The target is a JAB domain-containing protein from the archaeal family Sulfolobaceae, and the sequence shown may be just one domain of it. JAB domains are best known from metal-dependent enzymes that clip ubiquitin-like tags from proteins.

Target sequence: MKKEKIGLLLNDNSIVFLDNISNKENSFEIDAKIFYKYLPKLKAIIHTHNESCEPSIIDEVNMIYWNVPWIITSKKCIKAYTISSFRVFEIDINSLISKELKDLLMKLL

The binder sits on a patch built mostly from two target helices. One supplies K33, Y36, K37 and L39; the other supplies I57, E60, V61, N62, I64, Y65 and W66. A loop adds F86 at one edge. The surface is largely greasy and aromatic, with a few polar and charged groups among the rings.

The binder is an 82-residue minibinder that meets this patch with two helices, called helix 1 and helix 2 below.

Starting binder sequence: MKKKEELKELEIEFFIGKAALAIFYVILVNLKKGKKKFKAKGNSDGKYIAKFLEFLIDILENFLNKFVKEMFKIKAELIEEQ

In silico complex, binder last:
């Protein structure tokens, strides 16, 4: 089964992929210092799903907590979201990434 | 030395705040689902329950707005210390 991956899309359109091995669920907490390092330059968070591109409740909490848009990608789709006033809104992904980067992300899955 | 320990305390507060946010957000989502379901019934009991749920939603959203603002202050401080 594919492991979920997390990427940080930075303002310069580069992507930093975080090591998210499934057997280290709590490692994200410990490695949050890497996350905080990039937070001032963070444009969006990229998160892979196996099938659906709909945000989970945890994704929604993270959208509120980190206050950045989320890009959710799977084999079938790629969608972008933001949250405002505790409601989830799908946004135009072309506002966040180029067509070329979108196509690349779809292939890496 | 104290700066490193203070940073660790801020990180712990930020993490605990995330867990609390998750709990309250789940409650909020379920209150909204319930309000929508009862409002759709169209009878007087459903309308009464939906109004009660709207009251709870308003209280929780007001609390969450303040809670999130405090979390953003902690986040800003963590960024500054980087």
């Amino acid at each position: 089964m594919k492991k979920e991956k997390i990427g940080l899309l930075l303002n310069d359109n580069s992507i930093v992929f975080l090591d998210n091995i499934s057997n280290k669920e709590n490692s994200f907490e410990i490695d949050a210092k890497i996350f905080y390092k990039y937070l001032p330059k963070l444009k969006a968070i990229i998160h892979t799903h196996n099938e659906s591109c709909e945000p989970s409740i945890i994704d929604e909490v993270n959208m509120i907590y980190w206050n950045v848009p989320w890009i959710i990608t799977s084999k079938k789709c790629i969608k972008a979201y933001t949250i405002s006033s505790f409601r989830v809104f799908e946004i135009d992904i072309n506002s966040l990434i180029s067509k070329e980067l979108k196509d690349l992300l779809m292939k890496l899955l | 030395m104290k700066k490193k320990e203070e940073l660790k305390e801020l990180e712990i507060e930020f993490f605990i705040g995330k867990a609390a946010l998750a709990i309250f957000y789940v409650i909020l989502v379920n209150l909204k689902k319930g309000k929508k379901k009862f409002k759709a019934k169209g009878n007087s009991d459903g309308k009464y329950i939906a109004k009660f749920l709207e009251f709870l939603i308003d209280i929780l959203e007001n609390f969450l707005n303040k809670f999130v603002k405090e979390m953003f202050k902690i986040k800003a401080e963590l960024i500054e210390e980087q």

No binding has been measured here: the structures and the effects described are all output from a structure prediction model. Each variant is made from the best design so far and compared with it.

### Variant 1: M71→I

The M71→I variant, set against the starting design, is predicted to be a stronger binder of the target. M71, on helix 2, packs against the target's Y65, and I71 does the same. Nearby, the binder's V68 also gains contact with the target's I64. Both side chains are greasy, so the site's character is kept; the stiffer isoleucine may simply suit it better. I71 is carried forward.

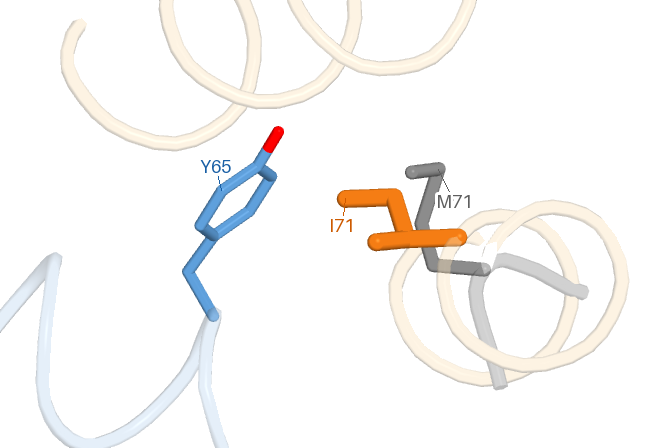
The M71→I edit beside the target's Y65, with the old side chain in gray, the new one in orange and target residues in blue. Throughout, dashed lines are the polar contacts of just the one model drawn; the text follows the consensus of the predictions, so the two can differ.

### Variant 2: L78→Q

With L78→Q, the binder is predicted to hold the target less firmly. L78, on helix 2, packs on the target's Y36, while Q78 finds no lasting contact. The binder's I79 reaches Y36 instead, and K75 picks up Y65 but gives up L39 and its hydrogen bond to the backbone of W66. A polar side chain is probably a poor substitute for a greasy one against this ring. The best design so far keeps L78.

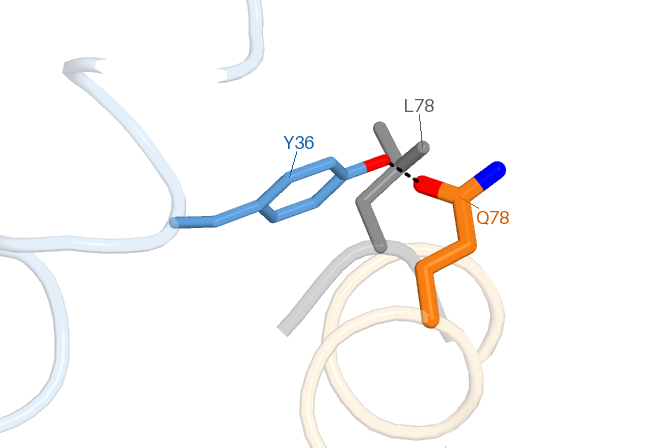
The L78→Q edit beside the target's Y36.

### Variant 3: K75→H

Probably, K75→H leaves the binder binding the target less tightly, as modelled. K75, on helix 2, packs on the target's L39 and hydrogen-bonds to the backbone of W66. H75 packs on Y36 and W66 and hydrogen-bonds to Y65, but the whole binder shifts, and F14 on helix 1 loses its contacts with Y65 and W66. Histidine is shorter than lysine and less often charged, which may be why its new contacts do not make up for the old ones. K75 stays.

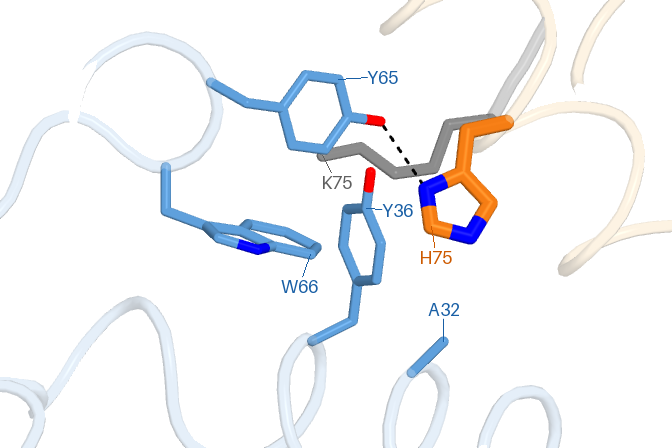
The K75→H edit near the target's A32, Y36, Y65 and W66, with the old binder laid onto the new pose.

### Variant 4: K18→R and K32→P

If the binder takes on K18→R and K32→P, its engagement with the target will likely be severely impaired. Both residues are on helix 1. K18 hydrogen-bonds to the target's N62 and packs on Y65; K32 hydrogen-bonds to the backbone of F86. The model gives no trustworthy placement for the variant, so its new contacts cannot be read. Arginine keeps the positive charge, whereas proline has no side-chain group to replace lysine's hydrogen bond, but the pair cannot show which edit does the harm. Neither is kept.

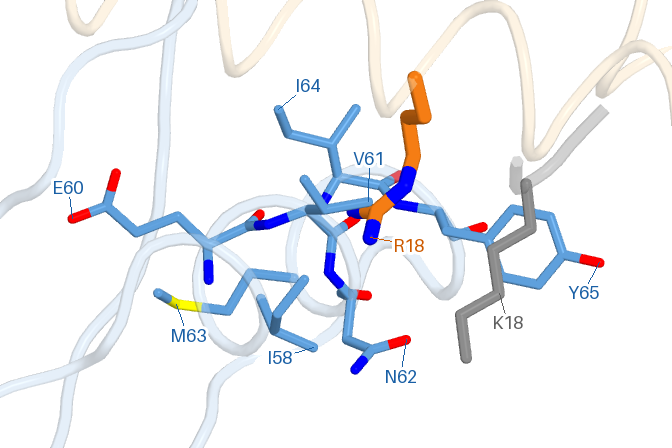
The K18→R edit near the target's N62 and Y65, with the variant laid onto the earlier design's pose.

### Variant 5: E61→M and K75→E

E61→M with K75→E against the best design so far, in predicted binding: advantage to the best design so far. E61, on helix 2, sits only at the fringe of the target's S85 and F86, and M61 does pack on F86. E75 packs on A32, Y36 and W66 and hydrogen-bonds to Y36, but lysine's bond to the W66 backbone is gone. On helix 1, K18 loses its bond to N62, and F14 loses its backbone hydrogen bond to Y65 and its packing on W66. Reversing the charge at position 75 may be part of the cost, though the two edits are not separated. Both are dropped.

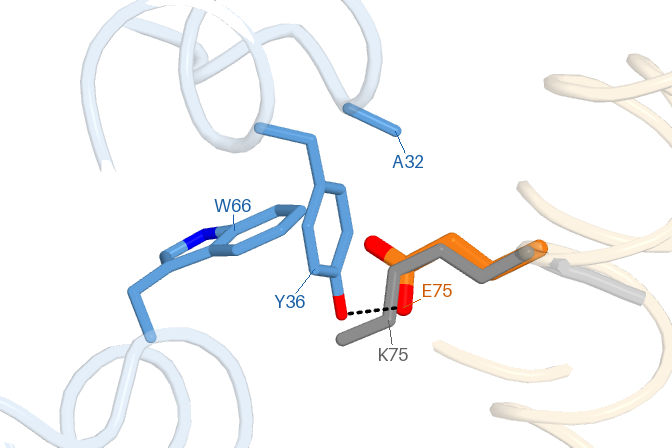
The K75→E edit near the target's A32, Y36 and W66, with the old binder laid onto the new pose.

### Variant 6: Y25→F

Honestly, the Y25→F mutant looks like a big step backward in the predictions. Y25, on helix 1, packs among the target's I57, E60, V61, I64, I83 and F86 and hydrogen-bonds to E60. The variant's pose is too uncertain to show what F25 touches. Phenylalanine keeps the ring but lacks the hydroxyl, so a lost bond to E60 is the likeliest explanation. Y25 stays.

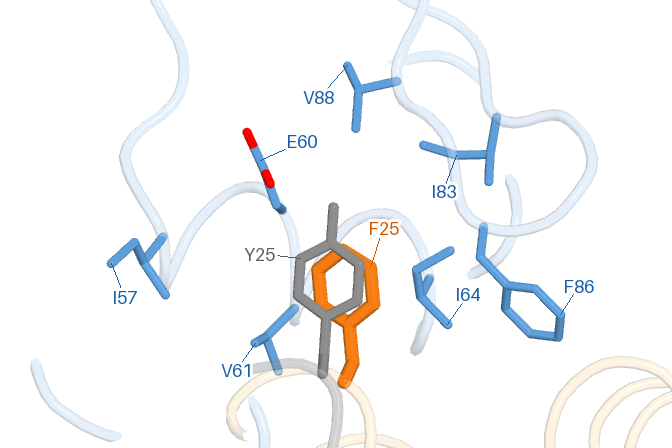
The Y25→F edit among the target's I57, E60, V61, I64, I83, F86 and V88.

### Variant 7: F15→V

The F15→V variant, set against the best design so far, is predicted to be an equivalent binder of the target. F15, on helix 1, packs on the target's F28; the smaller V15 comes only marginally near A32 and Y65. Elsewhere, the binder's K32 ends up close to the target's R87, which has the same charge. The F28 contact appears to contribute little. With no gain, F15 remains.

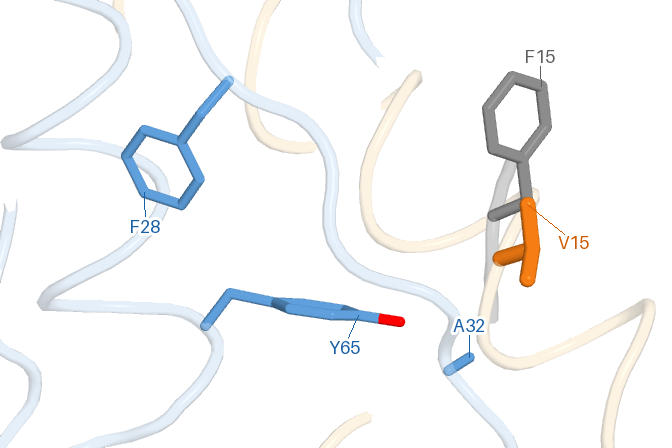
The F15→V edit near the target's F28, A32 and Y65.

### Variant 8: L28→I

With L28→I, the binder is predicted to hold the target far less firmly. L28, on helix 1, packs on the target's F86. No dependable pose emerges for I28. The two side chains are equally greasy and have the same number of atoms, so only their shape differs; the spot may be sensitive to that, but the contacts cannot confirm it. L28 stays.

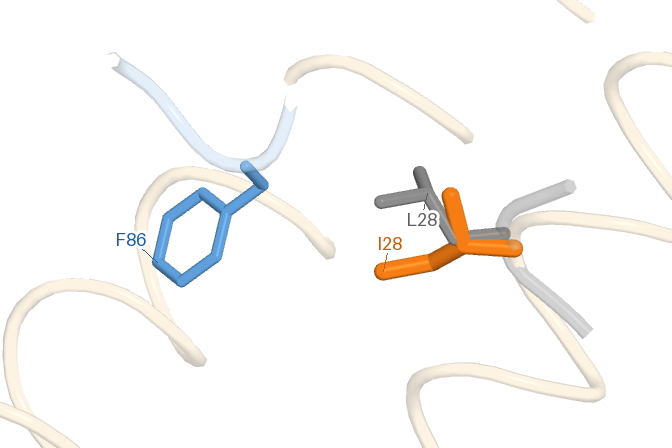
The L28→I edit beside the target's F86.

### Variant 9: F14→M and Y25→F

Probably, F14→M with Y25→F leaves the binder binding the target much less tightly, by the model's estimate. F14 packs on the target's Y36, Y65 and W66, and its backbone hydrogen-bonds to Y65; Y25 fills the pocket described above. Neither new side chain is placed reliably. Y25→F alone is already predicted to be this damaging, so the pair says little about methionine at position 14. Neither edit is kept.

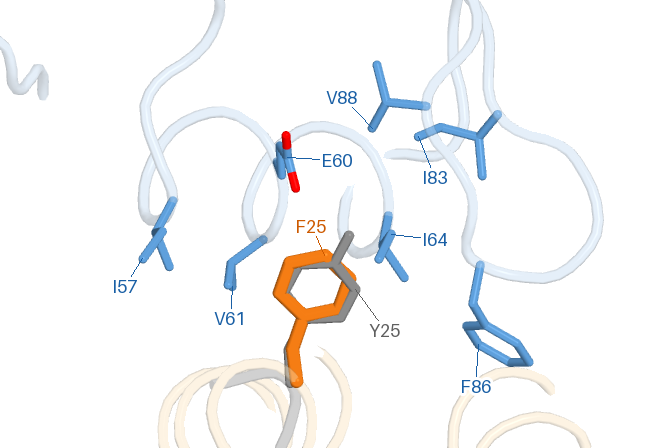
The Y25→F edit of this pair, among the target's I57, E60, V61, I64, I83, F86 and V88.

### Variant 10: Y25→W

If the binder takes on Y25→W, its engagement with the target will likely be severely impaired. The pose is again too uncertain to reveal new contacts. Tryptophan is aromatic but bulkier than tyrosine, and it lacks the hydroxyl, so it may neither fit the pocket nor replace the bond to the target's E60. Y25 stays.

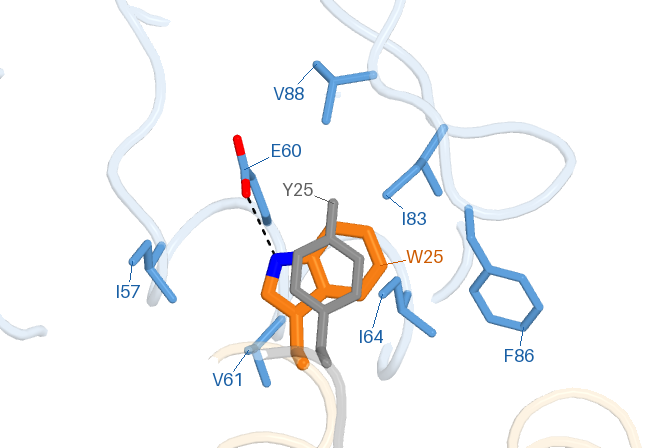
The Y25→W edit among the target's I57, E60, V61, I64, I83, F86 and V88.

### Variant 11: L28→E

L28→E against the best design so far, in predicted binding: a large advantage to the best design so far. The model cannot settle where E28 goes. Leucine packs on the target's F86, and a charged side chain is likely a poor partner for that greasy ring. L28 stays.

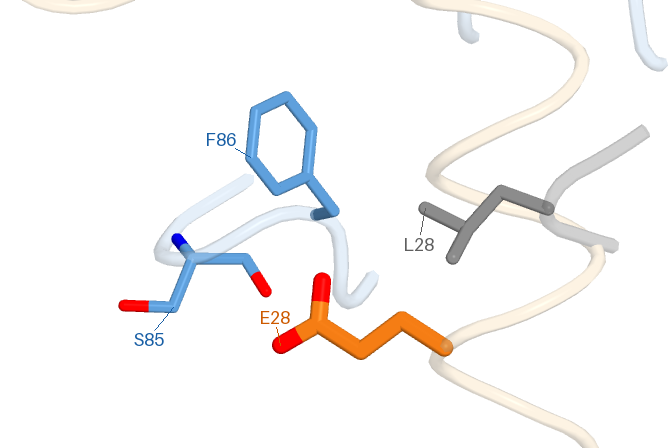
The L28→E edit near the target's S85 and F86, with the variant laid onto the earlier design's pose.

### Variant 12: Y48→G

Honestly, the Y48→G mutant looks like a wash in the predictions. Position 48, on helix 2, has no lasting contact with the target before or after the edit, which fits the flat result. Y48 remains.

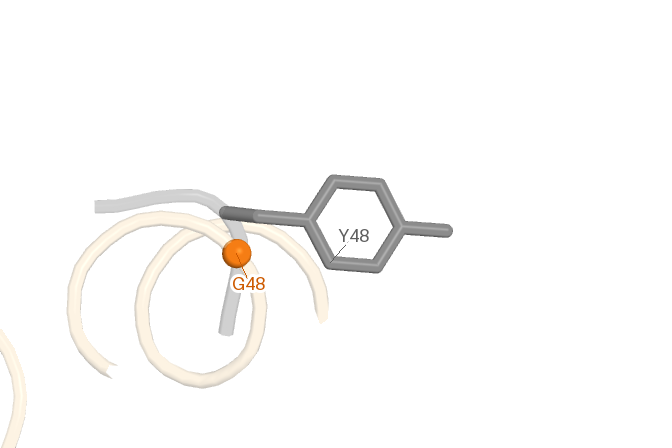
The Y48→G edit, with no target residue close enough to be drawn.

### Variant 13: F14→A

The F14→A variant, set against the best design so far, is predicted to be a stronger binder of the target. F14's packing on the target's Y36, Y65 and W66 all but disappears, along with its backbone hydrogen bond to Y65; A14 only skims Y36 and Y65. Helix 2 gains in return: F72 packs on Y65, while K75 packs on Y36 and swaps its bond to the W66 backbone for one to the Y65 backbone. V68 loses I64. The small alanine may make room for these contacts. A14 is carried forward alongside I71.

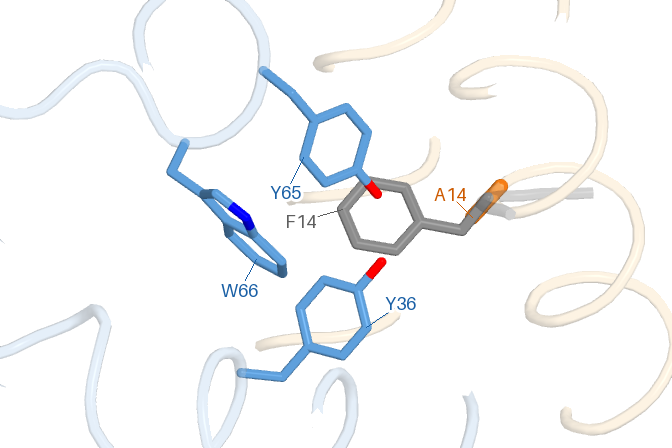
The F14→A edit near the target's Y36, Y65 and W66.

### Variant 14: E11→K and L78→A

With E11→K and L78→A, the binder is predicted to hold the target far less firmly. E11, on helix 1, lies close to the target's E29, a like charge; K11 removes that clash but makes no lasting contact. A78 loses leucine's packing on Y36, K75 loses L39, and Q82 loses K37. Alanine is probably too small to reach the ring, though the pair leaves the blame unassigned. E11 and L78 stay.

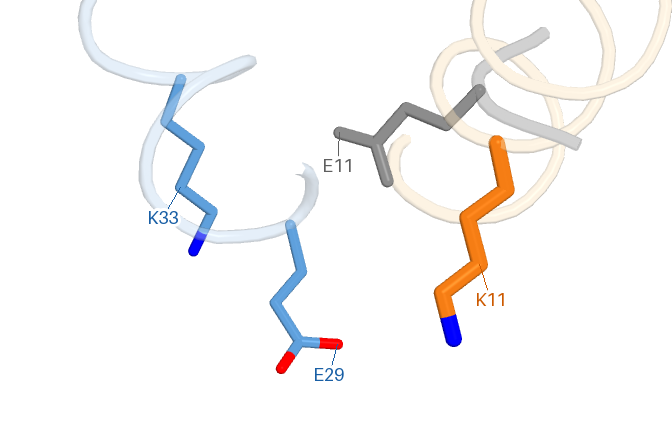
The E11→K edit near the target's E29 and K33.

### Variant 15: K32→F

Probably, K32→F leaves the binder binding the target much less tightly, as modelled. K32 hydrogen-bonds to the backbone of the target's F86; F32 packs on R87 instead. K75 gains W66, but V29 loses I57, F72 loses Y65 and Q82 loses K37. Phenylalanine cannot make lysine's hydrogen bond, a likely part of the cost. K32 stays.

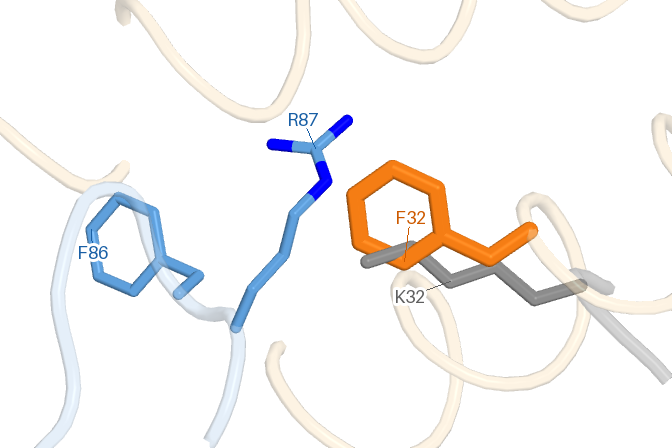
The K32→F edit near the target's F86 and R87.

### Variant 16: L28→Q and I71→L

If the binder takes on L28→Q and I71→L, its engagement with the target will likely be severely impaired. L71 still packs on the target's Y65, but Q28 loses F86. The binder's L10, E11 and E61 gain contacts with Y36, K33 and F86, while K75, L78 and I79 lose L39, Y36 and P40. Polar glutamine is probably ill-suited to F86, though the effect of L71 is not isolated. Both edits are dropped.

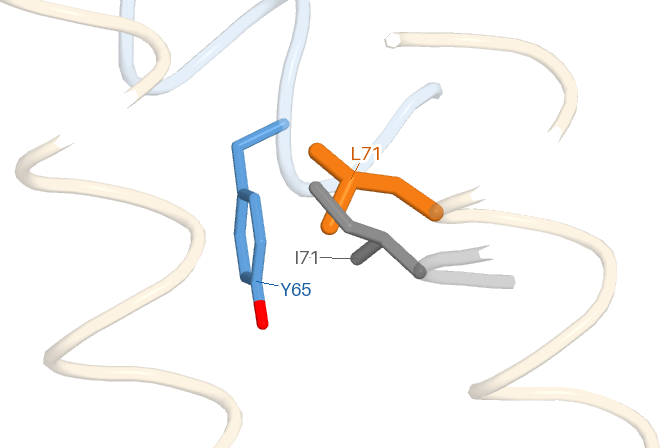
The I71→L edit beside the target's Y65.

### Variant 17: K36→D

K36→D against the best design so far, in predicted binding: a tie. Position 36, on helix 1, has no lasting contact with the target as either residue, so even a reversed charge seems to go unnoticed. K36 remains.

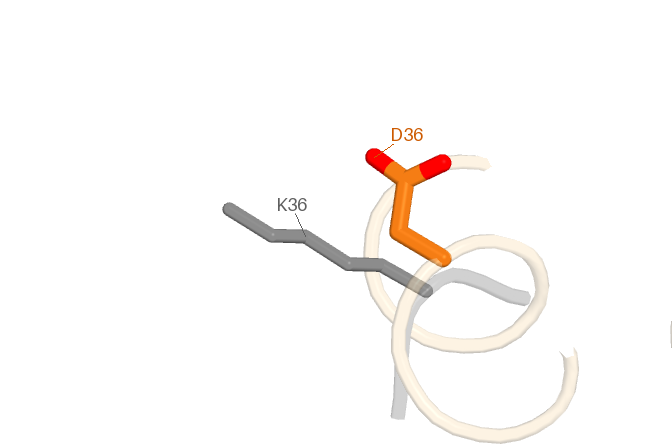
The K36→D edit, with no target residue close enough to be drawn.

### Variant 18: K8→D and F72→N

Honestly, the mutant with K8→D and F72→N looks like an improvement in the predictions. Position 8, on helix 1, lacks a lasting target contact before and after. F72, on helix 2, packs on the target's Y65 and N67; N72 holds neither, and K75 loses L39. The listed contacts only shrink, so they do not explain the gain, nor can it be assigned to either edit. D8 and N72 are carried forward with I71 and A14.

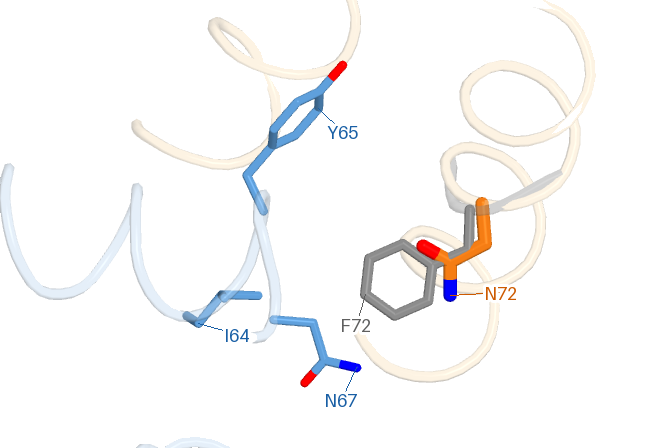
The F72→N edit near the target's I64, Y65 and N67.

### Variant 19: K32→F and Q82→L

The variant with K32→F and Q82→L, set against the best design so far, is predicted to be a far weaker binder of the target. F32 makes no lasting contact, so the bond to the F86 backbone is lost. L82, in the binder's end loop, keeps Y36 but loses K37. E11 gains contact with A32 but sits near D31, a like charge, and V26 loses I57. K32→F alone is also predicted to be very harmful, so the part played by L82 stays unclear. Neither edit is kept.

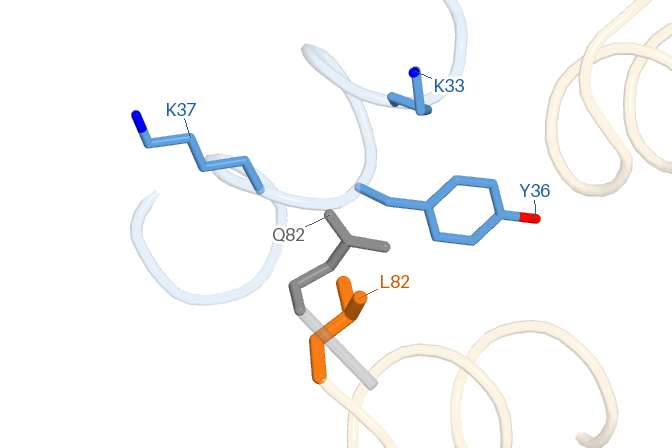
The Q82→L edit near the target's K33, Y36 and K37.

### The overall best design

The overall best is the design with K8→D, F14→A, M71→I and F72→N, predicted to bind far more strongly than the starting design.

Final binder sequence: MKKKEELDELEIEAFIGKAALAIFYVILVNLKKGKKKFKAKGNSDGKYIAKFLEFLIDILENFLNKFVKEINKIKAELIEEQ

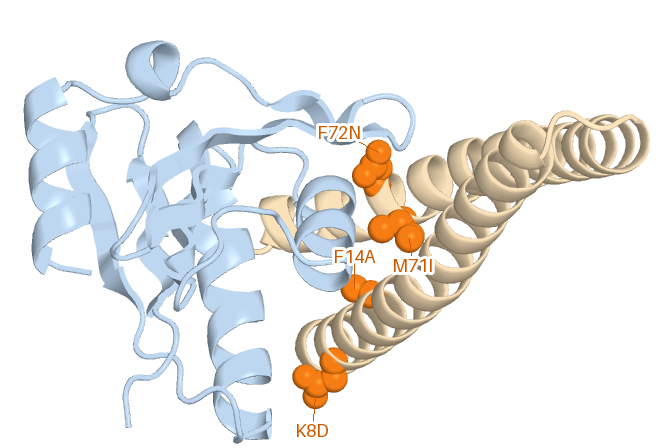
The whole final complex, with the target in pale blue, the binder in pale orange and the side chains that differ from the start as orange spheres.

### What this target wants from a binder

The predictions favor keeping tyrosine at position 25, where it packs in a greasy pocket and bonds to the target's E60; phenylalanine and tryptophan both fare far worse. They favor leucine at 28, against F86: isoleucine and glutamate are each very costly, as is glutamine in a pair. Lysine suits position 32, where it bonds to the F86 backbone. Phenylalanine there is very harmful, and proline also appears in a failing pair.

On helix 2, lysine suits position 75, reaching backbone near Y65 and W66; histidine does worse, as does glutamate in a pair. Leucine suits 78, against Y36: glutamine weakens the design, and alanine appears in a much weaker pair. Isoleucine is favored over methionine at 71, against Y65, with leucine there unresolved.

More contact is not always better. Alanine beats phenylalanine at 14, and trimming F72 comes with a gain, though K8→D arrives with it. Positions 36 and 48, away from the target, tolerate change, as does 15 despite its contact. What to avoid, then, is polar or charged side chains against F86 and Y36, the loss of the bonds made by Y25 and K32, and bulk at position 14 kept only for the contacts it adds.